The target is acylphosphatase from Rhodococcus jostii.

Target sequence: MERMTAWVHGFVQGVGFRWWTRARALELGLVGYAANQKDGRVLVIAEGPRDKLETLLTLLRSGDTPGAVDLVVEQWDSARGDLTGFVER

Starting antibody Fv, numbered sequentially along each chain: VH: QVQLVQSGAEVKKPGSSVKVSCKASGYTLTKKKISWVRQAPGQGLEWMGRIHANVGYTNYAQKFQGRVTITADKSTSTAYMELSSLRSEDTAVYYCARLLFSRVTNVDDYYWGQGTTVTVSS VL: QSVLTQPPSASGTPGQRVTISCSGSSSNIGILAVNWYQQLPGTAPKLLIYDNNKRPRGVPDRFSGSKSGTSASLAISGLQSEDEADYYCAAVDILTVSLVFGGGIKLTVL

A model of the two together, with the target as the first chain:
Amino acid sequence: MERMTAWVHGFVQGVGFRWWTRARALELGLVGYAANQKDGRVLVIAEGPRDKLETLLTLLRSGDTPGAVDLVVEQWDSARGDLTGFVER
Amino acid sequence: QVQLVQSGAEVKKPGSSVKVSCKASGYTLTKKKISWVRQAPGQGLEWMGRIHANVGYTNYAQKFQGRVTITADKSTSTAYMELSSLRSEDTAVYYCARLLFSRVTNVDDYYWGQGTTVTVSS
Amino acid sequence: QSVLTQPPSASGTPGQRVTISCSGSSSNIGILAVNWYQQLPGTAPKLLIYDNNKRPRGVPDRFSGSKSGTSASLAISGLQSEDEADYYCAAVDILTVSLVFGGGIKLTVL
Repeated sequence: MERMTAWVHGFVQGVGFRWWTRARALELGLVGYAANQKDGRVLVIAEGPRDKLETLLTLLRSGDTPGAVDLVVEQWDSARGDLTGFVER
Repeated sequence: QVQLVQSGAEVKKPGSSVKVSCKASGYTLTKKKISWVRQAPGQGLEWMGRIHANVGYTNYAQKFQGRVTITADKSTSTAYMELSSLRSEDTAVYYCARLLFSRVTNVDDYYWGQGTTVTVSS
Repeated sequence: QSVLTQPPSASGTPGQRVTISCSGSSSNIGILAVNWYQQLPGTAPKLLIYDNNKRPRGVPDRFSGSKSGTSASLAISGLQSEDEADYYCAAVDILTVSLVFGGGIKLTVL
């Protein structure tokens, strides 16, 4: 069980991006959240199996998201285990 | 295979504008980012900006902010770059290209157009 | 000047190994992937290396890339006369979310 911290840059607020990300994460069995940032980015925190996290990362980069993603910067850590469900924040 | 075919060479006077076209063939522009890069004679490559063709979202390099406008027409699979208030130092070859901004597994579709020479002289 | 720094020129003789450097910062090469472009005289640039060290289909394995810290290197082994070209490193800079190029390096094959 791992933790992905992904910073999503682009036209990603107010376009249904967090809702879409939550839907994909739930289909993958991931826990965490997607949160708008004051600087216009979206922060995606996800925990689960590495292969499912890599799938989510690929989807964020796929061009299939609402809005438009310029760049995703990811970091990997061990899961903290303090998250339940996947929510929009 | 994607090809990017650009419009022909242009000669312009200082203070005018130029609009260069870039037609994608073999693919639609949907889901694609198209960048514009210029190269002055004997100089290096300089990224000008990009467009996400499906939604029209653009980013411009700070140097060109306010003078460059990048647009796309999805129905014709054509991107455009317009540069205004031209000066002699804008003399360059202008390329459209699909450039890498994120990690990808397949790069076969990442091509440059042939380039468009723009000469600015009085 | 360019955000990424390259020496202006390099040279080698056929069969030699040459290394072309590129220096950036923690906001670009230090955190994001480096790509390399080859530009033959009179032509558009061509992608040579992506994701630091991967070769597109059709690029010979004598071209290799590496990255350490905020610097990247392109190595060309078994140098051939057709390798005479300009070489550019490129990366995204996270502070501007822009693509940045090195100033380019002219490789001469003697």

The structures here are computed rather than measured, so every effect on binding is a prediction.

## Step 1: VL L95N

VL L95, in CDR-L3, has no lasting contact with the target. Swapping it for asparagine is predicted to boost binding, and this design becomes the current lead. N95 makes no lasting contact either, so the interface does not explain the gain.

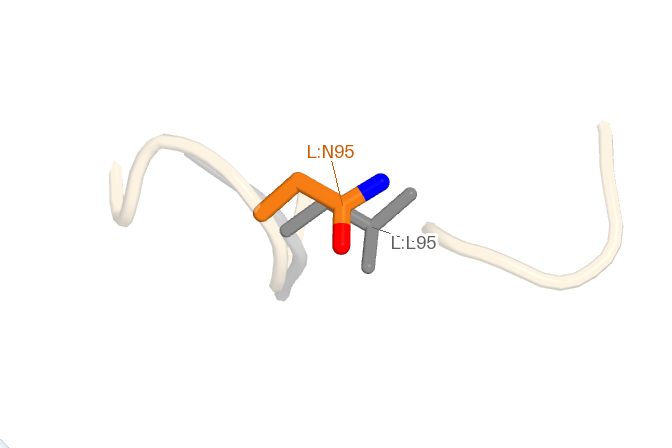
VL L95N, with the old side chain in gray and the new one in orange; target residues, blue in close-ups, are too distant to appear. In every panel, a dashed line is a polar contact in that particular model; the discussion ignores those that don't recur across predictions.

## Step 2: VH K33A and S102Q, VL N52D and P56A

VH K33 hydrogen-bonds to the backbone of target V69, while VH S102, in CDR-H3, rests against target R61 and bonds to the backbone of V72. Neither VL residue engages the target. Together the swaps are predicted to be neutral, and none is kept.

Q102 adds a hydrogen bond to target R61 and contact with L71, but A33 gives up the V69 bond. A gain and a loss may be cancelling.

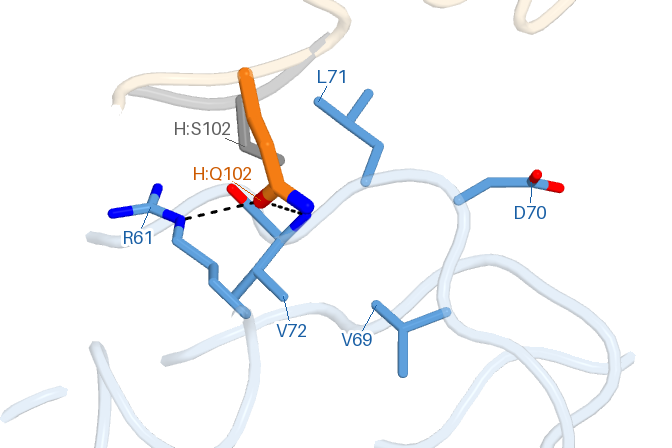
VH S102Q with target R61, V69, D70, L71 and V72.

## Step 3: VH S102N

The same serine, lying between target R61 and the V72 backbone, now becomes asparagine. Predicted affinity is higher, and N102 joins the current lead.

The asparagine keeps the serine's contacts, reaches target L71, and adds hydrogen bonds to R61 and the backbone of D70. An amide can both donate and accept, and this one seems the right length to link the target's helix and strand. The longer glutamine did not make the D70 bond.

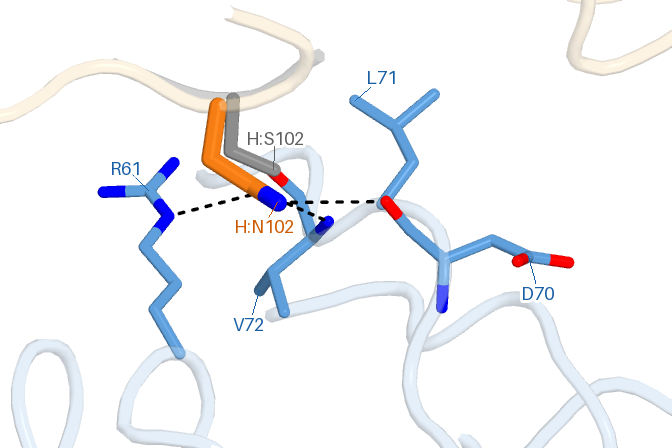
VH S102N with target R61, D70, L71 and V72.

## Step 4: VL L32N

VL L32, in CDR-L1, lies against target L71. With asparagine there, the design is probably a poorer predicted binder, and the current lead stands. N32 only grazes target L71 and V73, so any cost may come from trading a leucine-to-leucine contact for a looser, polar one.

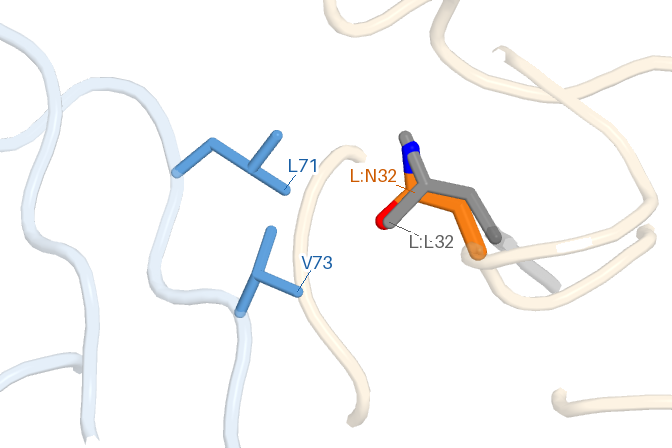
VL L32N with target L71 and V73.

## Step 5: VH N54R and V107P, VL L32N and D93E

VH N54, in CDR-H2, brushes target G63 and G67, and VL L32 meets target L71. VH V107 and VL D93 have no consistent partner on the target. Predicted affinity is essentially unchanged, so the set is dropped.

R54 hydrogen-bonds to the backbone of target T65 and G67, while N32 again loosens the L71 contact. P107 and E93 stay disengaged, and the individual effects cannot be separated.

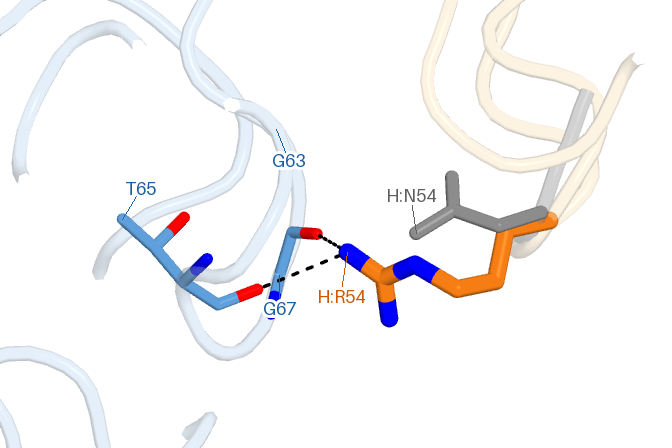
VH N54R with target G63, T65 and G67.

## Step 6: VH N54R

Here VH N54, with its faint contact at target G63 and G67, is swapped alone. The change is predicted to be neutral and is not kept.

Arginine again reaches the backbone of target T65 and G67, but VH H52 loses its hydrogen bond to target D70 and its contact with V69, and VH K31 leaves target G63. The new bonds appear only to pay for what the neighbors give up.

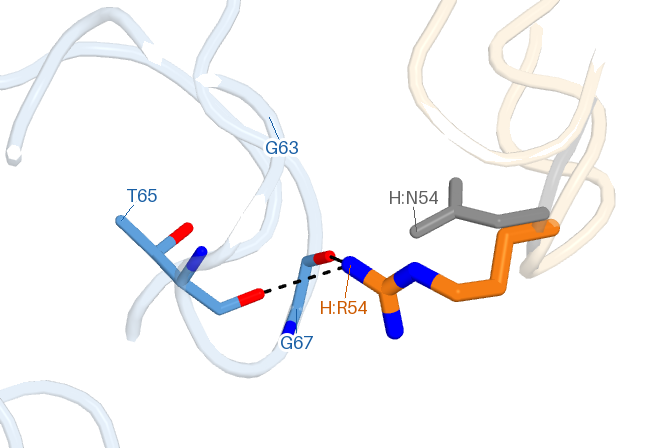
VH N54R as a single swap, beside target G63, T65 and G67.

## Step 7: VH K31Y, V55L and Y57S, VL V92W

VH K31 lies along target G63 and forms a salt bridge with D64. VH Y57 covers target G10, F11 and A68 and hydrogen-bonds to D70. VH V55 skims target G67 and A68, as VL V92 does target L71. This combination is a far poorer predicted binder and is discarded.

The model cannot place the antibody reliably, so new contacts cannot be read. Losing both the salt bridge and the tyrosine ring is a plausible cause, though the bulkier replacements may also crowd the interface.

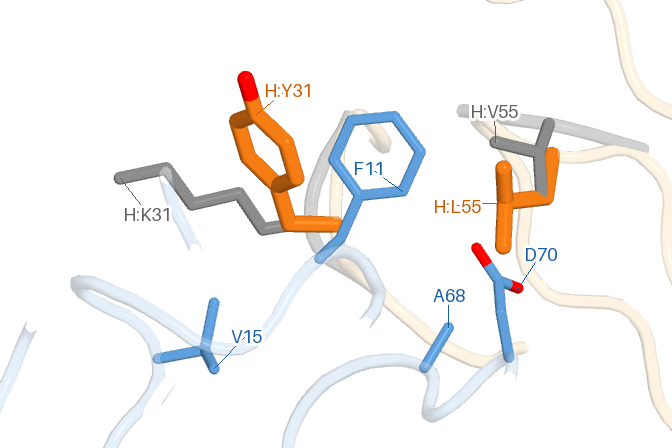
VH K31Y and V55L, with the old binder laid onto the new pose, near target F11, V15, A68 and D70.

## Step 8: VH K31R, L100P, N102T and R103G

VH K31 pairs with target D64, and VH R103 with target E74. VH N102 links target R61 to the strand backbone, while VH L100 has no stable contact. The swaps are predicted to diminish binding greatly, leaving the current lead in place.

R31 keeps the D64 salt bridge. T102 holds target R61 but loses L71 and the backbone bonds, and G103 cannot pair with E74. Beyond those losses, proline and glycine may reshape CDR-H3.

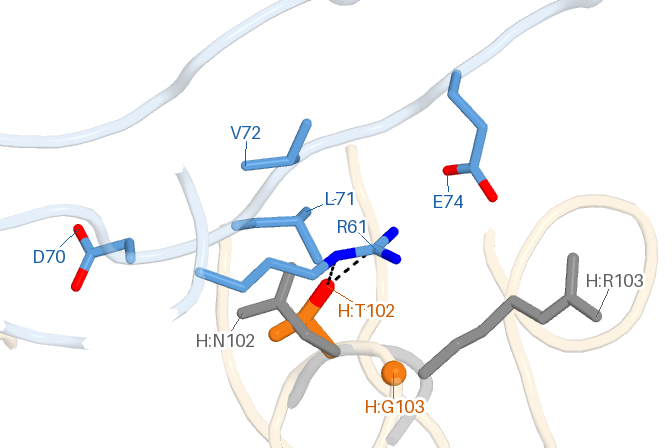
VH N102T and R103G with target R61, D70, L71, V72 and E74.

## Step 9: VL I94L

VL I94, in CDR-L3, sits against target H9. Its isomer leucine is predicted to be deleterious, so isoleucine stays. L94 makes only glancing contact with target H9, L71 and V73. Since both side chains are similarly hydrophobic, the position of the branch probably decides the fit.

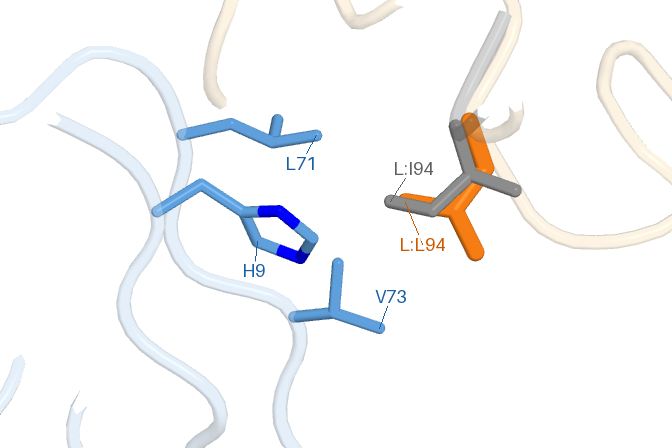
VL I94L with target H9, L71 and V73.

## Step 10: VH R50N, H52L, Y57A and N59W

These CDR-H2 residues surround target D70: R50 forms a salt bridge, H52 and Y57 make hydrogen bonds, and N59 just reaches it. H52 also contacts target A68 and V69, and Y57 covers the patch around F11. Predicted affinity is far lower, and nothing is carried forward.

No dependable binding pose emerges. A carboxylate in an interface needs polar partners, and removing the main ones around D70 at once is the likely problem.

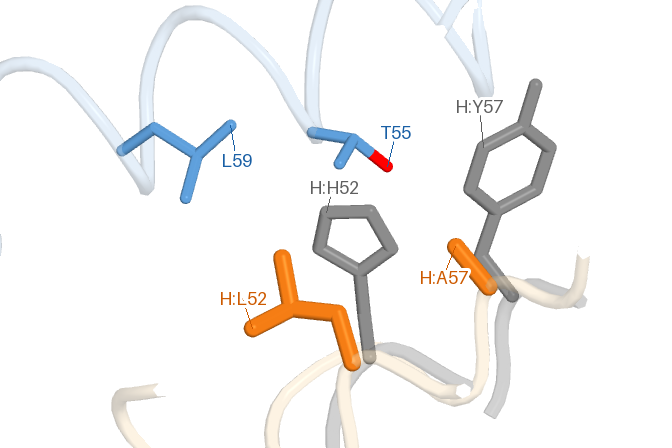
VH H52L and Y57A, with the old binder laid onto the new pose, near target T55 and L59.

## Step 11: VH K31R, R50H, N54H and Y57L

In the current lead, VH K31 and R50 pair with target D64 and D70 respectively. VH N54 skirts the target's loop, and VH Y57 spans target F11, A68 and D70. The set is predicted to be strongly deleterious and is dropped.

R31 and H54 bond to the loop backbone and H50 to target D70, but both salt bridges are gone. L57 retains only F11, and VH N102 loses target R61. The new hydrogen bonds seem a poor substitute for the charge pairs and the broad tyrosine contact.

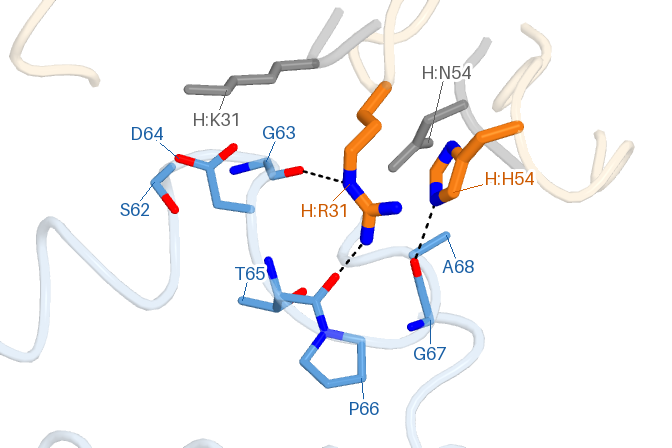
VH K31R and N54H along target residues S62 to A68.

## Step 12: VH K31N, L100P and N102T, VL S98G

VH K31 supplies the salt bridge to target D64, and VH N102 the bonds to target R61, D70 and V72. VH L100 and VL S98 make no regular contact. The result is a poorer predicted binder, so the current lead holds.

N31 hydrogen-bonds to target G63 and D64 without a charge, and T102 again misses the strand backbone. VH R103 switches from target E74 to E54. The missing backbone bonds are a reasonable suspect, but threonine comes with P100 both times, so neither can be blamed alone.

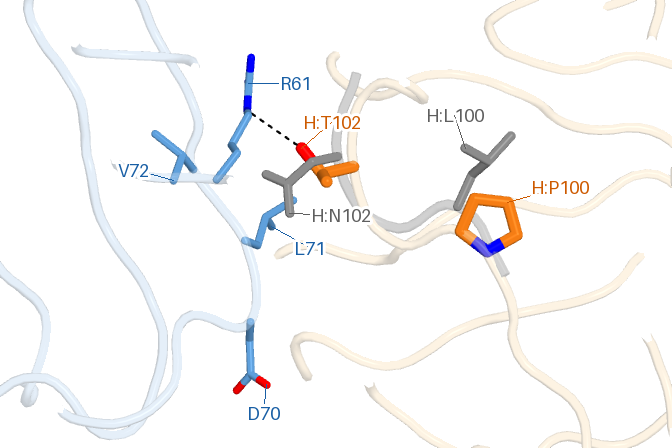
VH N102T and L100P with target R61, D70, L71 and V72.

## Step 13: VH K33A and N54R, VL L32N and D93E

In the current lead, VH K33 only grazes target V69 and D70, as VH N54 does G63 and G67. VL L32 contacts target L71, and VL D93 has no steady target partner. The combination is predicted to be beneficial, and all four swaps enter the current lead.

R54 bonds to the backbone of target T65 and G67, VH V55 settles against target F11, and VH Y57 closes on D70. N32 touches the target lightly, and A33 and E93 have no lasting contact. This design differs from the neutral step 5 only in having VH A33 and keeping VH V107. Trimming an underused lysine may help CDR-H2 settle, or the proline may have masked a gain.

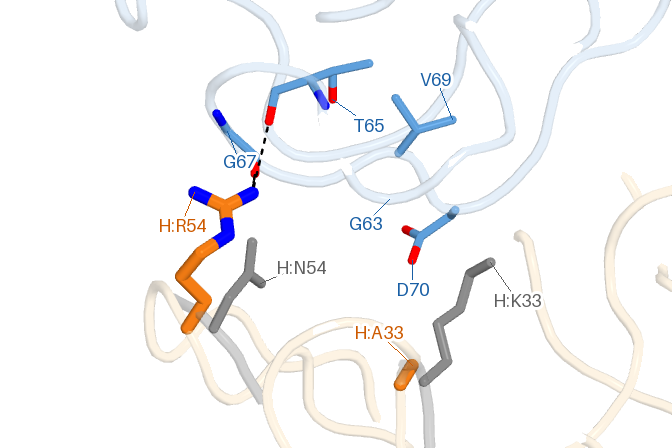
VH N54R and K33A with target G63, T65, G67, V69 and D70.

## Step 14: VH R103E

VH R103 now sits near the like-charged target R61, without its earlier bridge to E74. Reversing its charge with glutamate is predicted to diminish binding sharply, and arginine stays.

E103 hardly meets target R61 and forms no salt bridge with it. Elsewhere, VH K31 loses its bridge to target D64 and VH V55 leaves F11. The site also carries acidic residues, including E74, so added negative charge may suit it less than the single nearby arginine suggests.

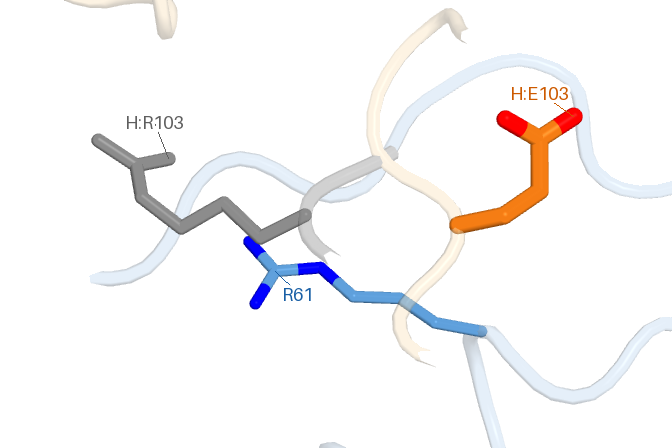
VH R103E beside target R61, with the old binder laid onto the new pose.

## The final design

The best design is that of step 13, a far better predicted binder than the start, with a confidently modeled interface. It carries VH K33A, N54R and S102N, and VL L32N, D93E and L95N.

Final sequence: VH: QVQLVQSGAEVKKPGSSVKVSCKASGYTLTKKAISWVRQAPGQGLEWMGRIHARVGYTNYAQKFQGRVTITADKSTSTAYMELSSLRSEDTAVYYCARLLFNRVTNVDDYYWGQGTTVTVSS VL: QSVLTQPPSASGTPGQRVTISCSGSSSNIGINAVNWYQQLPGTAPKLLIYDNNKRPRGVPDRFSGSKSGTSASLAISGLQSEDEADYYCAAVEINTVSLVFGGGIKLTVL

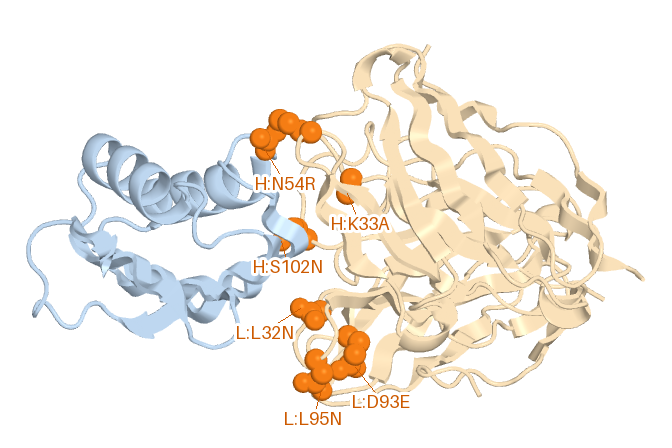
The final complex, with the target in pale blue, the binder in pale orange and the changed side chains as orange spheres.

## What this target wants

The predictions favor surrounding target D70 with a positive charge at VH R50 and hydrogen-bonding rings at VH H52 and Y57, with the tyrosine also covering target G10, F11 and A68. They also favor a basic residue at VH 31 facing target D64. These positions were changed only in groups, so their individual weights are uncertain.

The clearest single preference is asparagine at VH 102, a short amide that joins target R61 to the backbone of D70 and V72. At target H9 the favored partners are the branched hydrophobic VL I94 and V97. VL N95 helps for no visible reason, and VH R54, which bonds to the loop backbone, appears in an improved design only alongside other swaps.

The predictions argue against glutamate at VH 103, leucine at VL 94, threonine at VH 102 combined with proline at VH 100, and sets of swaps that remove VH Y57 or dismantle the polar cluster around target D70.